# Minibinder mutations against diphthamide biosynthesis protein 4

The target is diphthamide biosynthesis protein 4 from Mucorales.

Target sequence: MSTHYEVLQVSETASFDLIKQRFQRLILQHHPDKRSENEDDTQAQRILKAWDVLRDSSSRKEYDIELEIQRNKKDMAISAEVDLDEMEYTEEEKTFSLVCRCSGEYLITEDELEEGIDVIGCNNCSLRIRVLYDVVDEEDA

Starting binder: SRAREELLRLFMAFLRRAPMSDFLRRVSAYQAERYIREQNFDRLRRVLEMVRGFGSEEEVRRIEAAIRAQ

A model of the two together, with the target as the first chain:
């Protein structure tokens, strides 16, 4: 799961010159003629792949975009879809709640649902759910 | 069936009369009608639990009895 930047041991903001310098150093250390017996082909392949992506400004830009997308997907992953009637309702706060498997809670108010919010995160972990419901006059069609 | 139609009428009358928000009423009406039609009485009981605080115990017990009669 290492990023190309981690493979080359550079910051994600590193200049091209630093990336190139680190690649040249690392490939000499992990080249087939100088590698250790246990991991040389795999690590050398990772180093070469990282260089192939990061050496070109266009492919680096595409990689950075893809990296950010994957990080956002991890943070926004929907763990389940839940019918609203599976949640508990608190009249005083007009709030629907569900206990998360981590022992935290998912919370959403009537006002939030009416505003169109239907994806909520647990207050204790990174899991999210989508709340499903309909109303008798939803479409008016 | 006849018993199911009576359950529907009883539940919907309760939802119309009870002093709940318009949002909660509309959602509960949709869900109750759906679950009665689908004969999903476990979920129908969940809808009843969600709204029971807005009605008298007599009204709620009448609906519970109608569900049991299914």
């Amino acid at each position: 799961m290492s990023t190309h930047y981690e493979v080359l041991q550079v910051s994600e903001t590193a200049s091209f010159d630093l990336i190139k310098q680190r690649f040249q150093r690392l490939i000499l250390q992990h080249h087939p003629d100088k590698r250790s017996e246990n991991e040389d082909d795999t690590q050398a392949q990772r180093i070469l792949k990282a260089w192939d992506v990061l050496r070109d400004s266009s492919s680096r830009k595409e990689y950075d975009i893809e990296l950010e997308i994957q990080r956002n997907k991890k943070d926004m992953a929907i763990s389940a879809e839940v019918d609203l009637d599976e949640m508990e309702y608190t009249e005083e706060e007009k709030t629907f709640s569900l206990v998360c498997r981590c022992s935290g809670e998912y919370l959403i108010t009537e006002d939030e649902l009416e505003e169109g919010i239907d994806v909520i995160g647990c207050n204790n972990c990174s899991l999210r759910i989508r709340v499903l419901y309909d109303v008798v006059d939803e479409e008016d069609a | 069936s006849r018993a199911r139609e009576e359950l529907l009428r009883l539940f919907m009358a309760f939802l119309r009369r009870a002093p709940m928000s318009d949002f909660l009423r509309r959602v509960s009406a949709y869900q109750a009608e759906r679950y009665i039609r689908e004969q999903n009485f476990d979920r129908l009981r969940r809808v009843l639990e969600m709204v029971r605080g807005f009605g008298s115990e007599e009204e709620v017990r009448r609906i519970e009895a109608a569900i049991r009669a299914q």

The structures and binding effects described here, however plausible, are computed predictions rather than measurements.

## G53N

With G53N, the binder is predicted to hold the target far less firmly than the starting design, which remains the baseline. G53, in binder helix 3, only grazes target E91, and the variant has no reliable bound pose. A side chain may be hard to accommodate here, but the contacts do not show why.

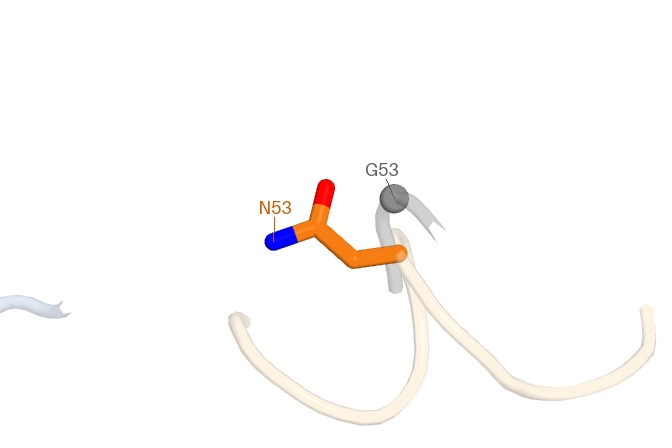
G53N overlaid on the earlier pose, with the old residue gray and the new one orange; target residues, blue in close-ups, are too distant to be drawn. Here and below, any dashes link polar atoms that lie close in one sampled model; the text counts only contacts that most of the models share.

## M50R

The M50R variant is predicted to bind the target far better, and it becomes the baseline. In helix 3, M50 rests against target Y89 and F96, while R50 keeps only the Y89 contact. That alone does not explain the gain. Arginine plausibly helps by retaining a long stalk for packing while bringing positive charge near target D85.

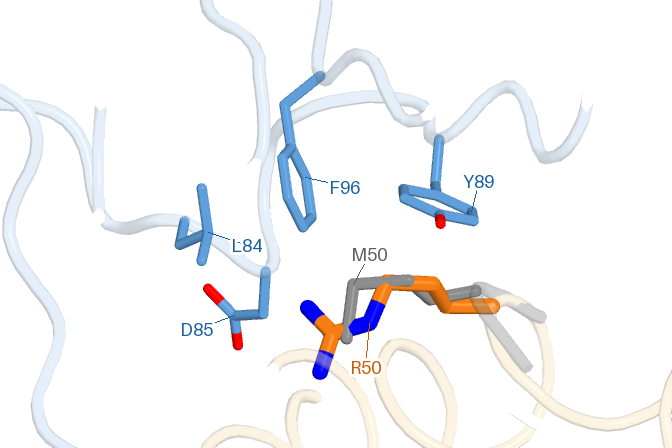
M50R with target L84, D85, Y89 and F96.

## R46N

Predicted binding strength for R46N is far lower than for the baseline. R46, in helix 3, makes only glancing contact with target D85 and E86, yet the variant cannot be placed on the target with confidence. The arginine may attract these acidic residues from a distance, which neutral asparagine cannot do.

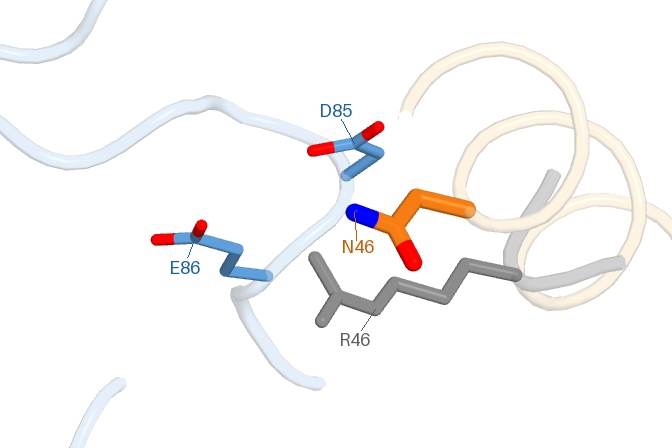
R46N with target D85 and E86.

## N40D

With N40D, the modelled binder holds the target much less firmly. Neither residue at this loop position keeps up any target contact, so the cause is unclear. Added negative charge could be unfavorable against an acidic surface, or the loop's shape could change.

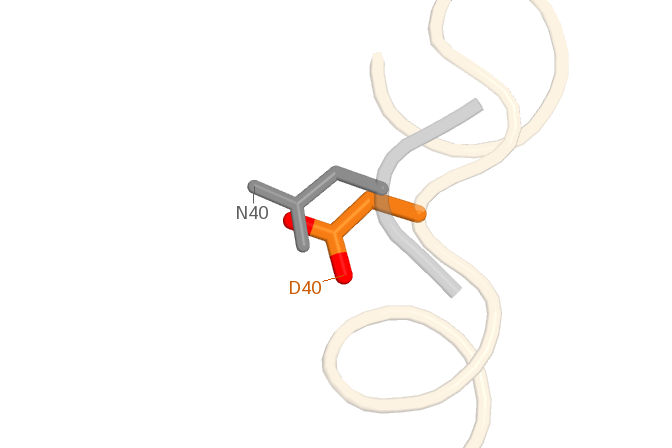
N40D, with no target residue near enough to draw.

## V47E

The V47E variant is expected to bind far worse. Both side chains at this helix 3 position just brush target D85. Binder R34 gains a salt bridge to target D83 and binder R50 a hydrogen bond to the target L84 backbone, but binder R43 loses its bridge to D83 and binder V27 leaves target Y133. Placing a carboxylate near D85 probably disturbs the fit.

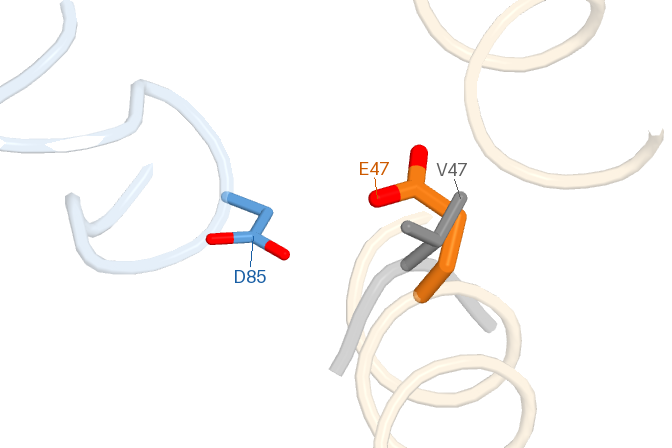
V47E with target D85.

## Q31S

Computed binding strength for Q31S is higher than for the baseline, so the mutation is carried forward with M50R. In the M50R background, Q31 in helix 2 only skims target L84 and D85, whereas S31 hydrogen-bonds to D85.

Nearby, binder F23 gains packing against target L84, and binder R34 forms a salt bridge with target D83. Binder R50 also takes over from binder R43 as the salt-bridge partner of D85. Serine seems to supply a hydrogen bond while being small enough to let its neighbors settle against the target.

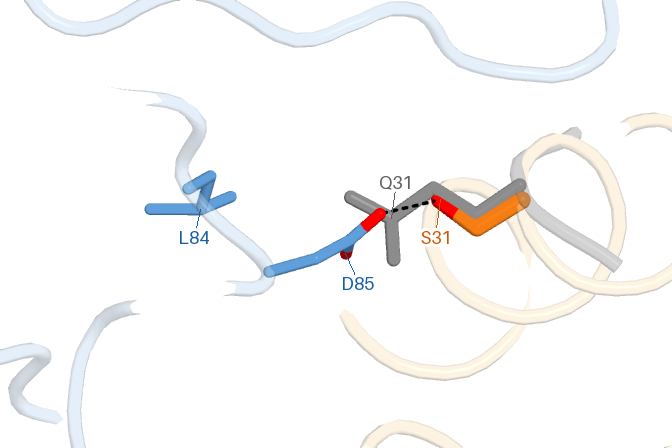
Q31S with target L84 and D85.

## E33M

With E33M, the binder is predicted to hold the target about as firmly, and the mutation is not kept. E33, in helix 2, has no lasting target contact, while M33 lies against target V136. An extra hydrophobic contact does not necessarily improve a design.

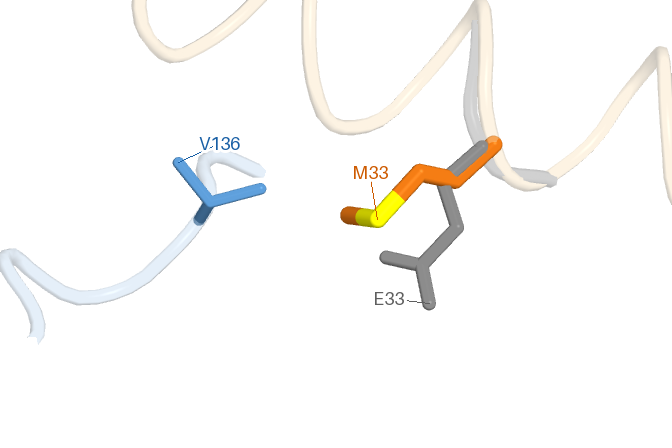
E33M with target V136.

## A3P

The A3P variant is expected to bind about the same, leaving the baseline unchanged. Neither residue engages the target. Proline often disrupts helices, but it is probably tolerated this close to the start of helix 1, where the backbone NH is not needed for helical hydrogen bonding.

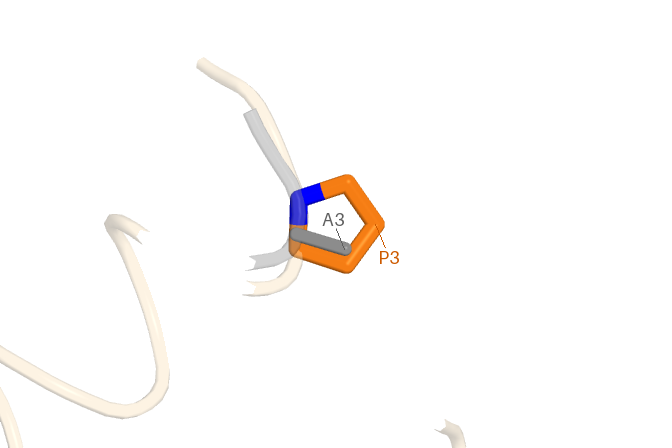
A3P, with no target residue within drawing range.

## Y35R

Modelled binding strength for Y35R is far below the baseline's. Y35, in helix 2, both packs against target D85 and hydrogen-bonds to it, and no dependable pose emerges with arginine. Although positive charge might seem suited to an aspartate, the geometry of the ring and its hydroxyl appears to matter more here.

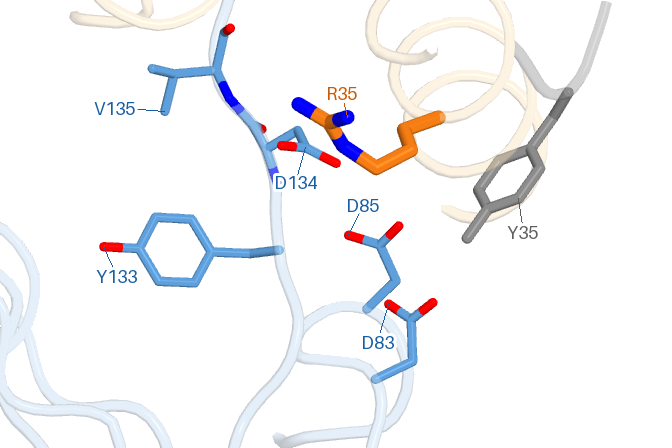
Y35R overlaid on the earlier pose, with target D83, D85, Y133, D134 and V135.

## S31H

With S31H, the binder's predicted hold is much weaker. Histidine presses against target D85, but its hydrogen bond goes to target D83. The salt bridge to D85 passes from binder R50 back to binder R43, which loses its bridge to target E86, and binder V27 loses contact with target V135. The larger ring likely upsets the arrangement that serine allows.

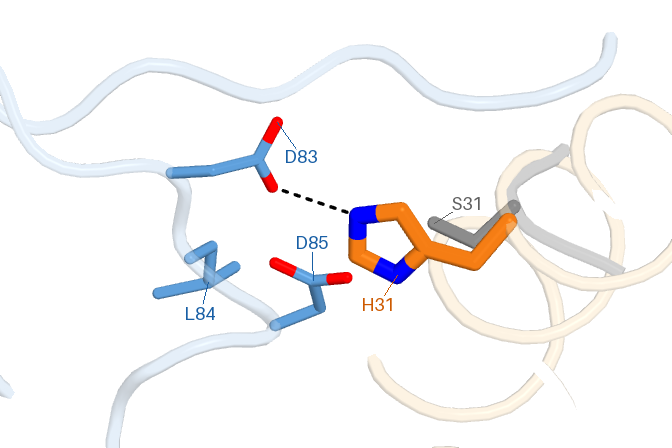
S31H with target D83, L84 and D85.

## S31N

The S31N variant is computed to bind far worse. Asparagine gives up serine's hydrogen bond and hardly meets target D85. Binder R50 trades its D85 salt bridge for hydrogen bonds to the backbone of target L84 and M87, while binder R43 picks up D85. Binder L24 and V27 lose packing against target F96 and V135, respectively. Even a modestly larger polar side chain seems to fit poorly.

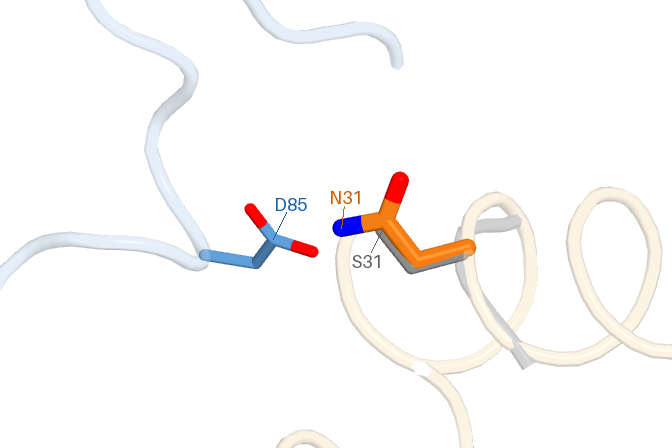
S31N with target D85.

## L24A

Predicted binding for L24A is far weaker than for the baseline. L24, in helix 2, sits against target Y89 and F96, but alanine reaches only Y89. Neighboring contacts shift, with some gains, but binder F23 loses target L84 and binder R26 loses its salt bridge to target E114. Leucine's bulk is probably needed to cover the aromatic pair.

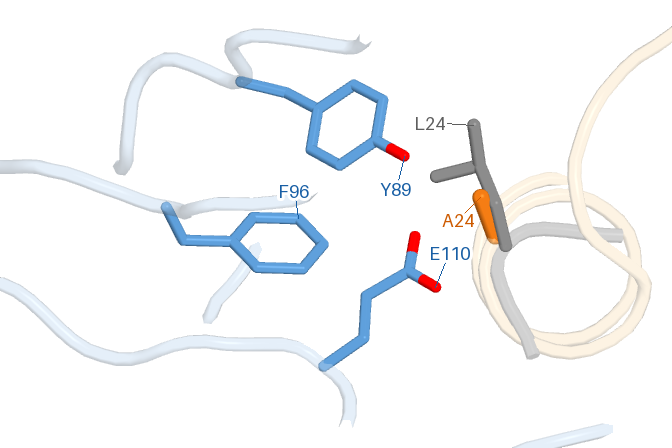
L24A with target Y89, F96 and E110.

## D22R

With D22R, the modelled hold is about as firm, and the baseline stays. Neither residue at this helix 2 position contacts the target consistently. Binder R26 gains a hydrogen bond to the target V136 backbone but loses its bridge to target E114, and binder R50 comes off target F96. Extra positive charge apparently does not help everywhere.

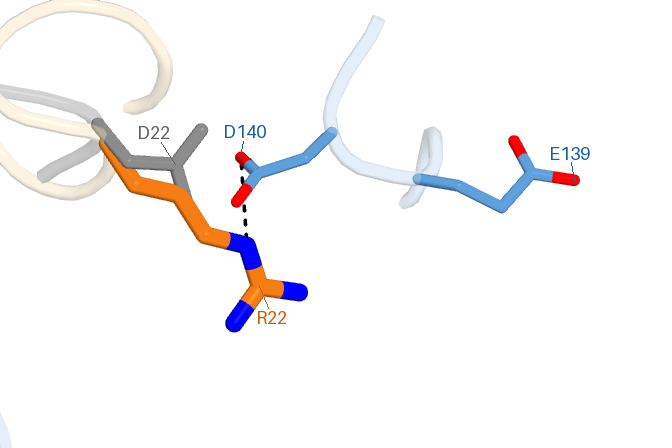
D22R with target E139 and D140.

## S31Y

The S31Y variant is predicted to bind far worse. Tyrosine makes more contacts than serine: it lies along target D83, L84 and D85, and hydrogen-bonds to D83 and the backbone of target L84, D85 and L132. However, binder L24 and R50 both leave target F96, and binder R43 loses its bridge to target E86. The bulky ring may win local contacts by displacing the rest of the interface.

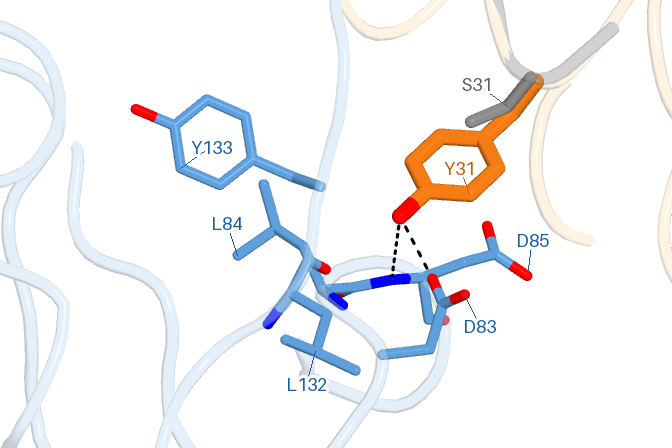
S31Y with target D83, L84, D85, L132 and Y133.

## R43E

Computed binding strength for R43E is lower than for the baseline. R43, in helix 3, forms salt bridges with target D83 and E86, whereas glutamate finds no stable partner. Binder R50 also loses its packing against target F96. Reversing the charge presumably turns attraction to the acidic patch into repulsion.

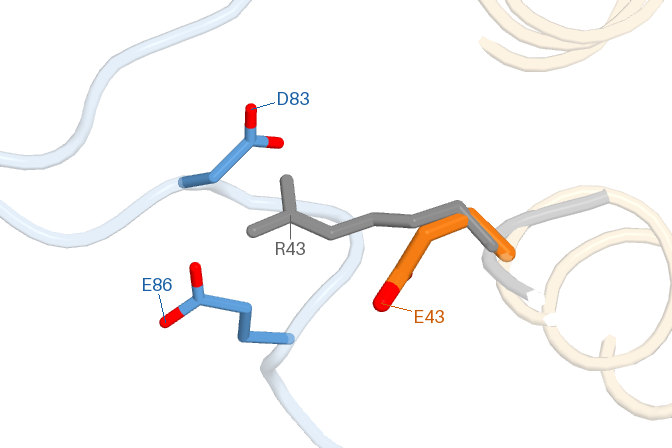
R43E with target D83 and E86.

## V27F

With V27F, the binder is expected to hold the target about as firmly, so valine stays. V27, in helix 2, contacts target Y133 and V135, while F27 reaches target L84, D85, F96 and Y133. Binder L24 and R50 lose F96 in the process, suggesting that the new ring largely replaces existing packing.

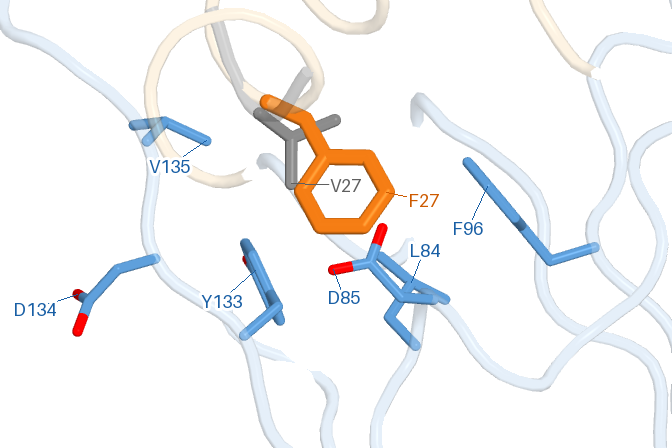
V27F with target L84, D85, F96, Y133, D134 and V135.

## R46Y

The R46Y variant binds worse in the prediction. Tyrosine keeps a faint contact with target D85 but not with target E86, and binder Y30 gains packing against target V136. As with R46N, the likely cost is the loss of positive charge beside the acidic patch.

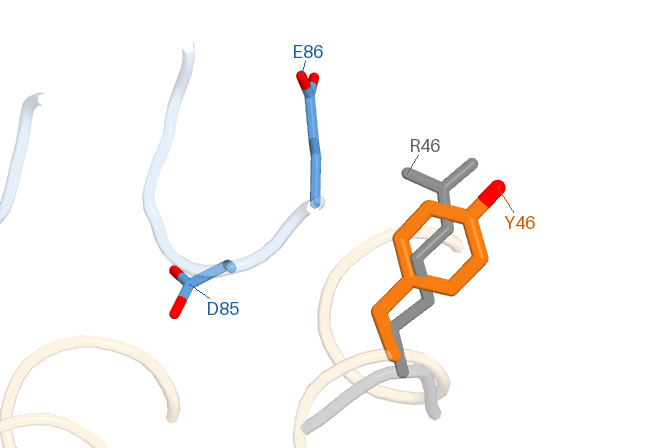
R46Y with target D85 and E86.

## F23K

Predicted binding strength for F23K is far lower than for the baseline. F23, in helix 2, nestles among target L84, F96, E110, L113, E114 and Y133, and the lysine variant has no convincing bound pose. Despite the two glutamates, this pocket appears to need a large nonpolar group more than a complementary charge.

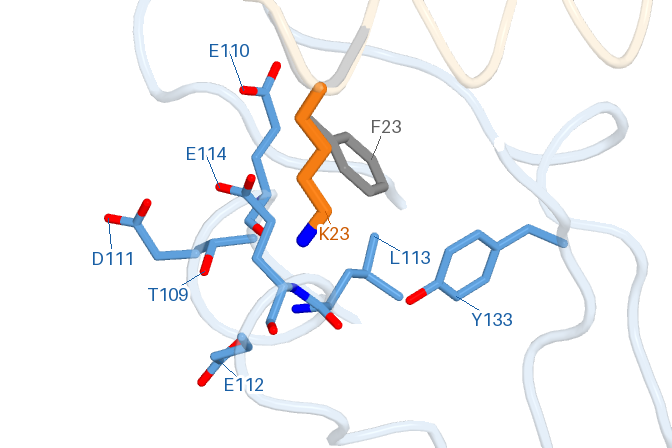
F23K overlaid on the earlier pose, with target T109 through E114 and Y133.

## The design with M50R and Q31S

The best design carries M50R and Q31S. It is predicted to bind far better than the starting binder, and its interface is modelled with confidence.

Final binder: SRAREELLRLFMAFLRRAPMSDFLRRVSAYSAERYIREQNFDRLRRVLERVRGFGSEEEVRRIEAAIRAQ

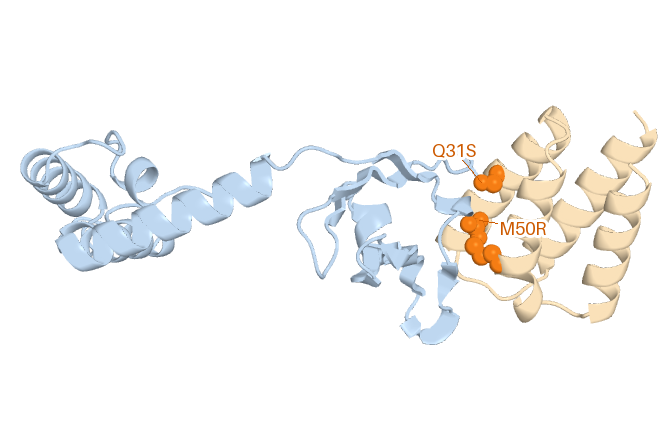
The final complex, with the target pale blue, the binder pale orange and the mutated side chains R50 and S31 as orange spheres.

## What this target wants from a binder

The predictions favor a hydrophobic anchor on binder helix 2, with F23 in the pocket around target F96, L113 and Y133, and L24 covering target Y89 and F96. Lysine at 23 and alanine at 24 both fare badly, while position 27 accepts valine or phenylalanine. Binder R26 and Y30 line the target loop from D134 to V136, binder S21 hydrogen-bonds to target E110, and binder F54 meets target Y89 and E91, though these four positions are untested.

At the target's acidic patch of D83, D85 and E86, the predictions favor arginine at binder positions 43, 46 and 50, with binder R34 adding a further salt bridge. Binder S31 and Y35 supply hydrogen bonds to D85, and serine outperforms every larger residue tried at 31.

The changes to avoid, by these predictions, are acidic residues at binder positions 40, 43 and 47, arginine at 35, asparagine at 53, and bulk that gains local contacts at the expense of the surrounding packing and salt bridges.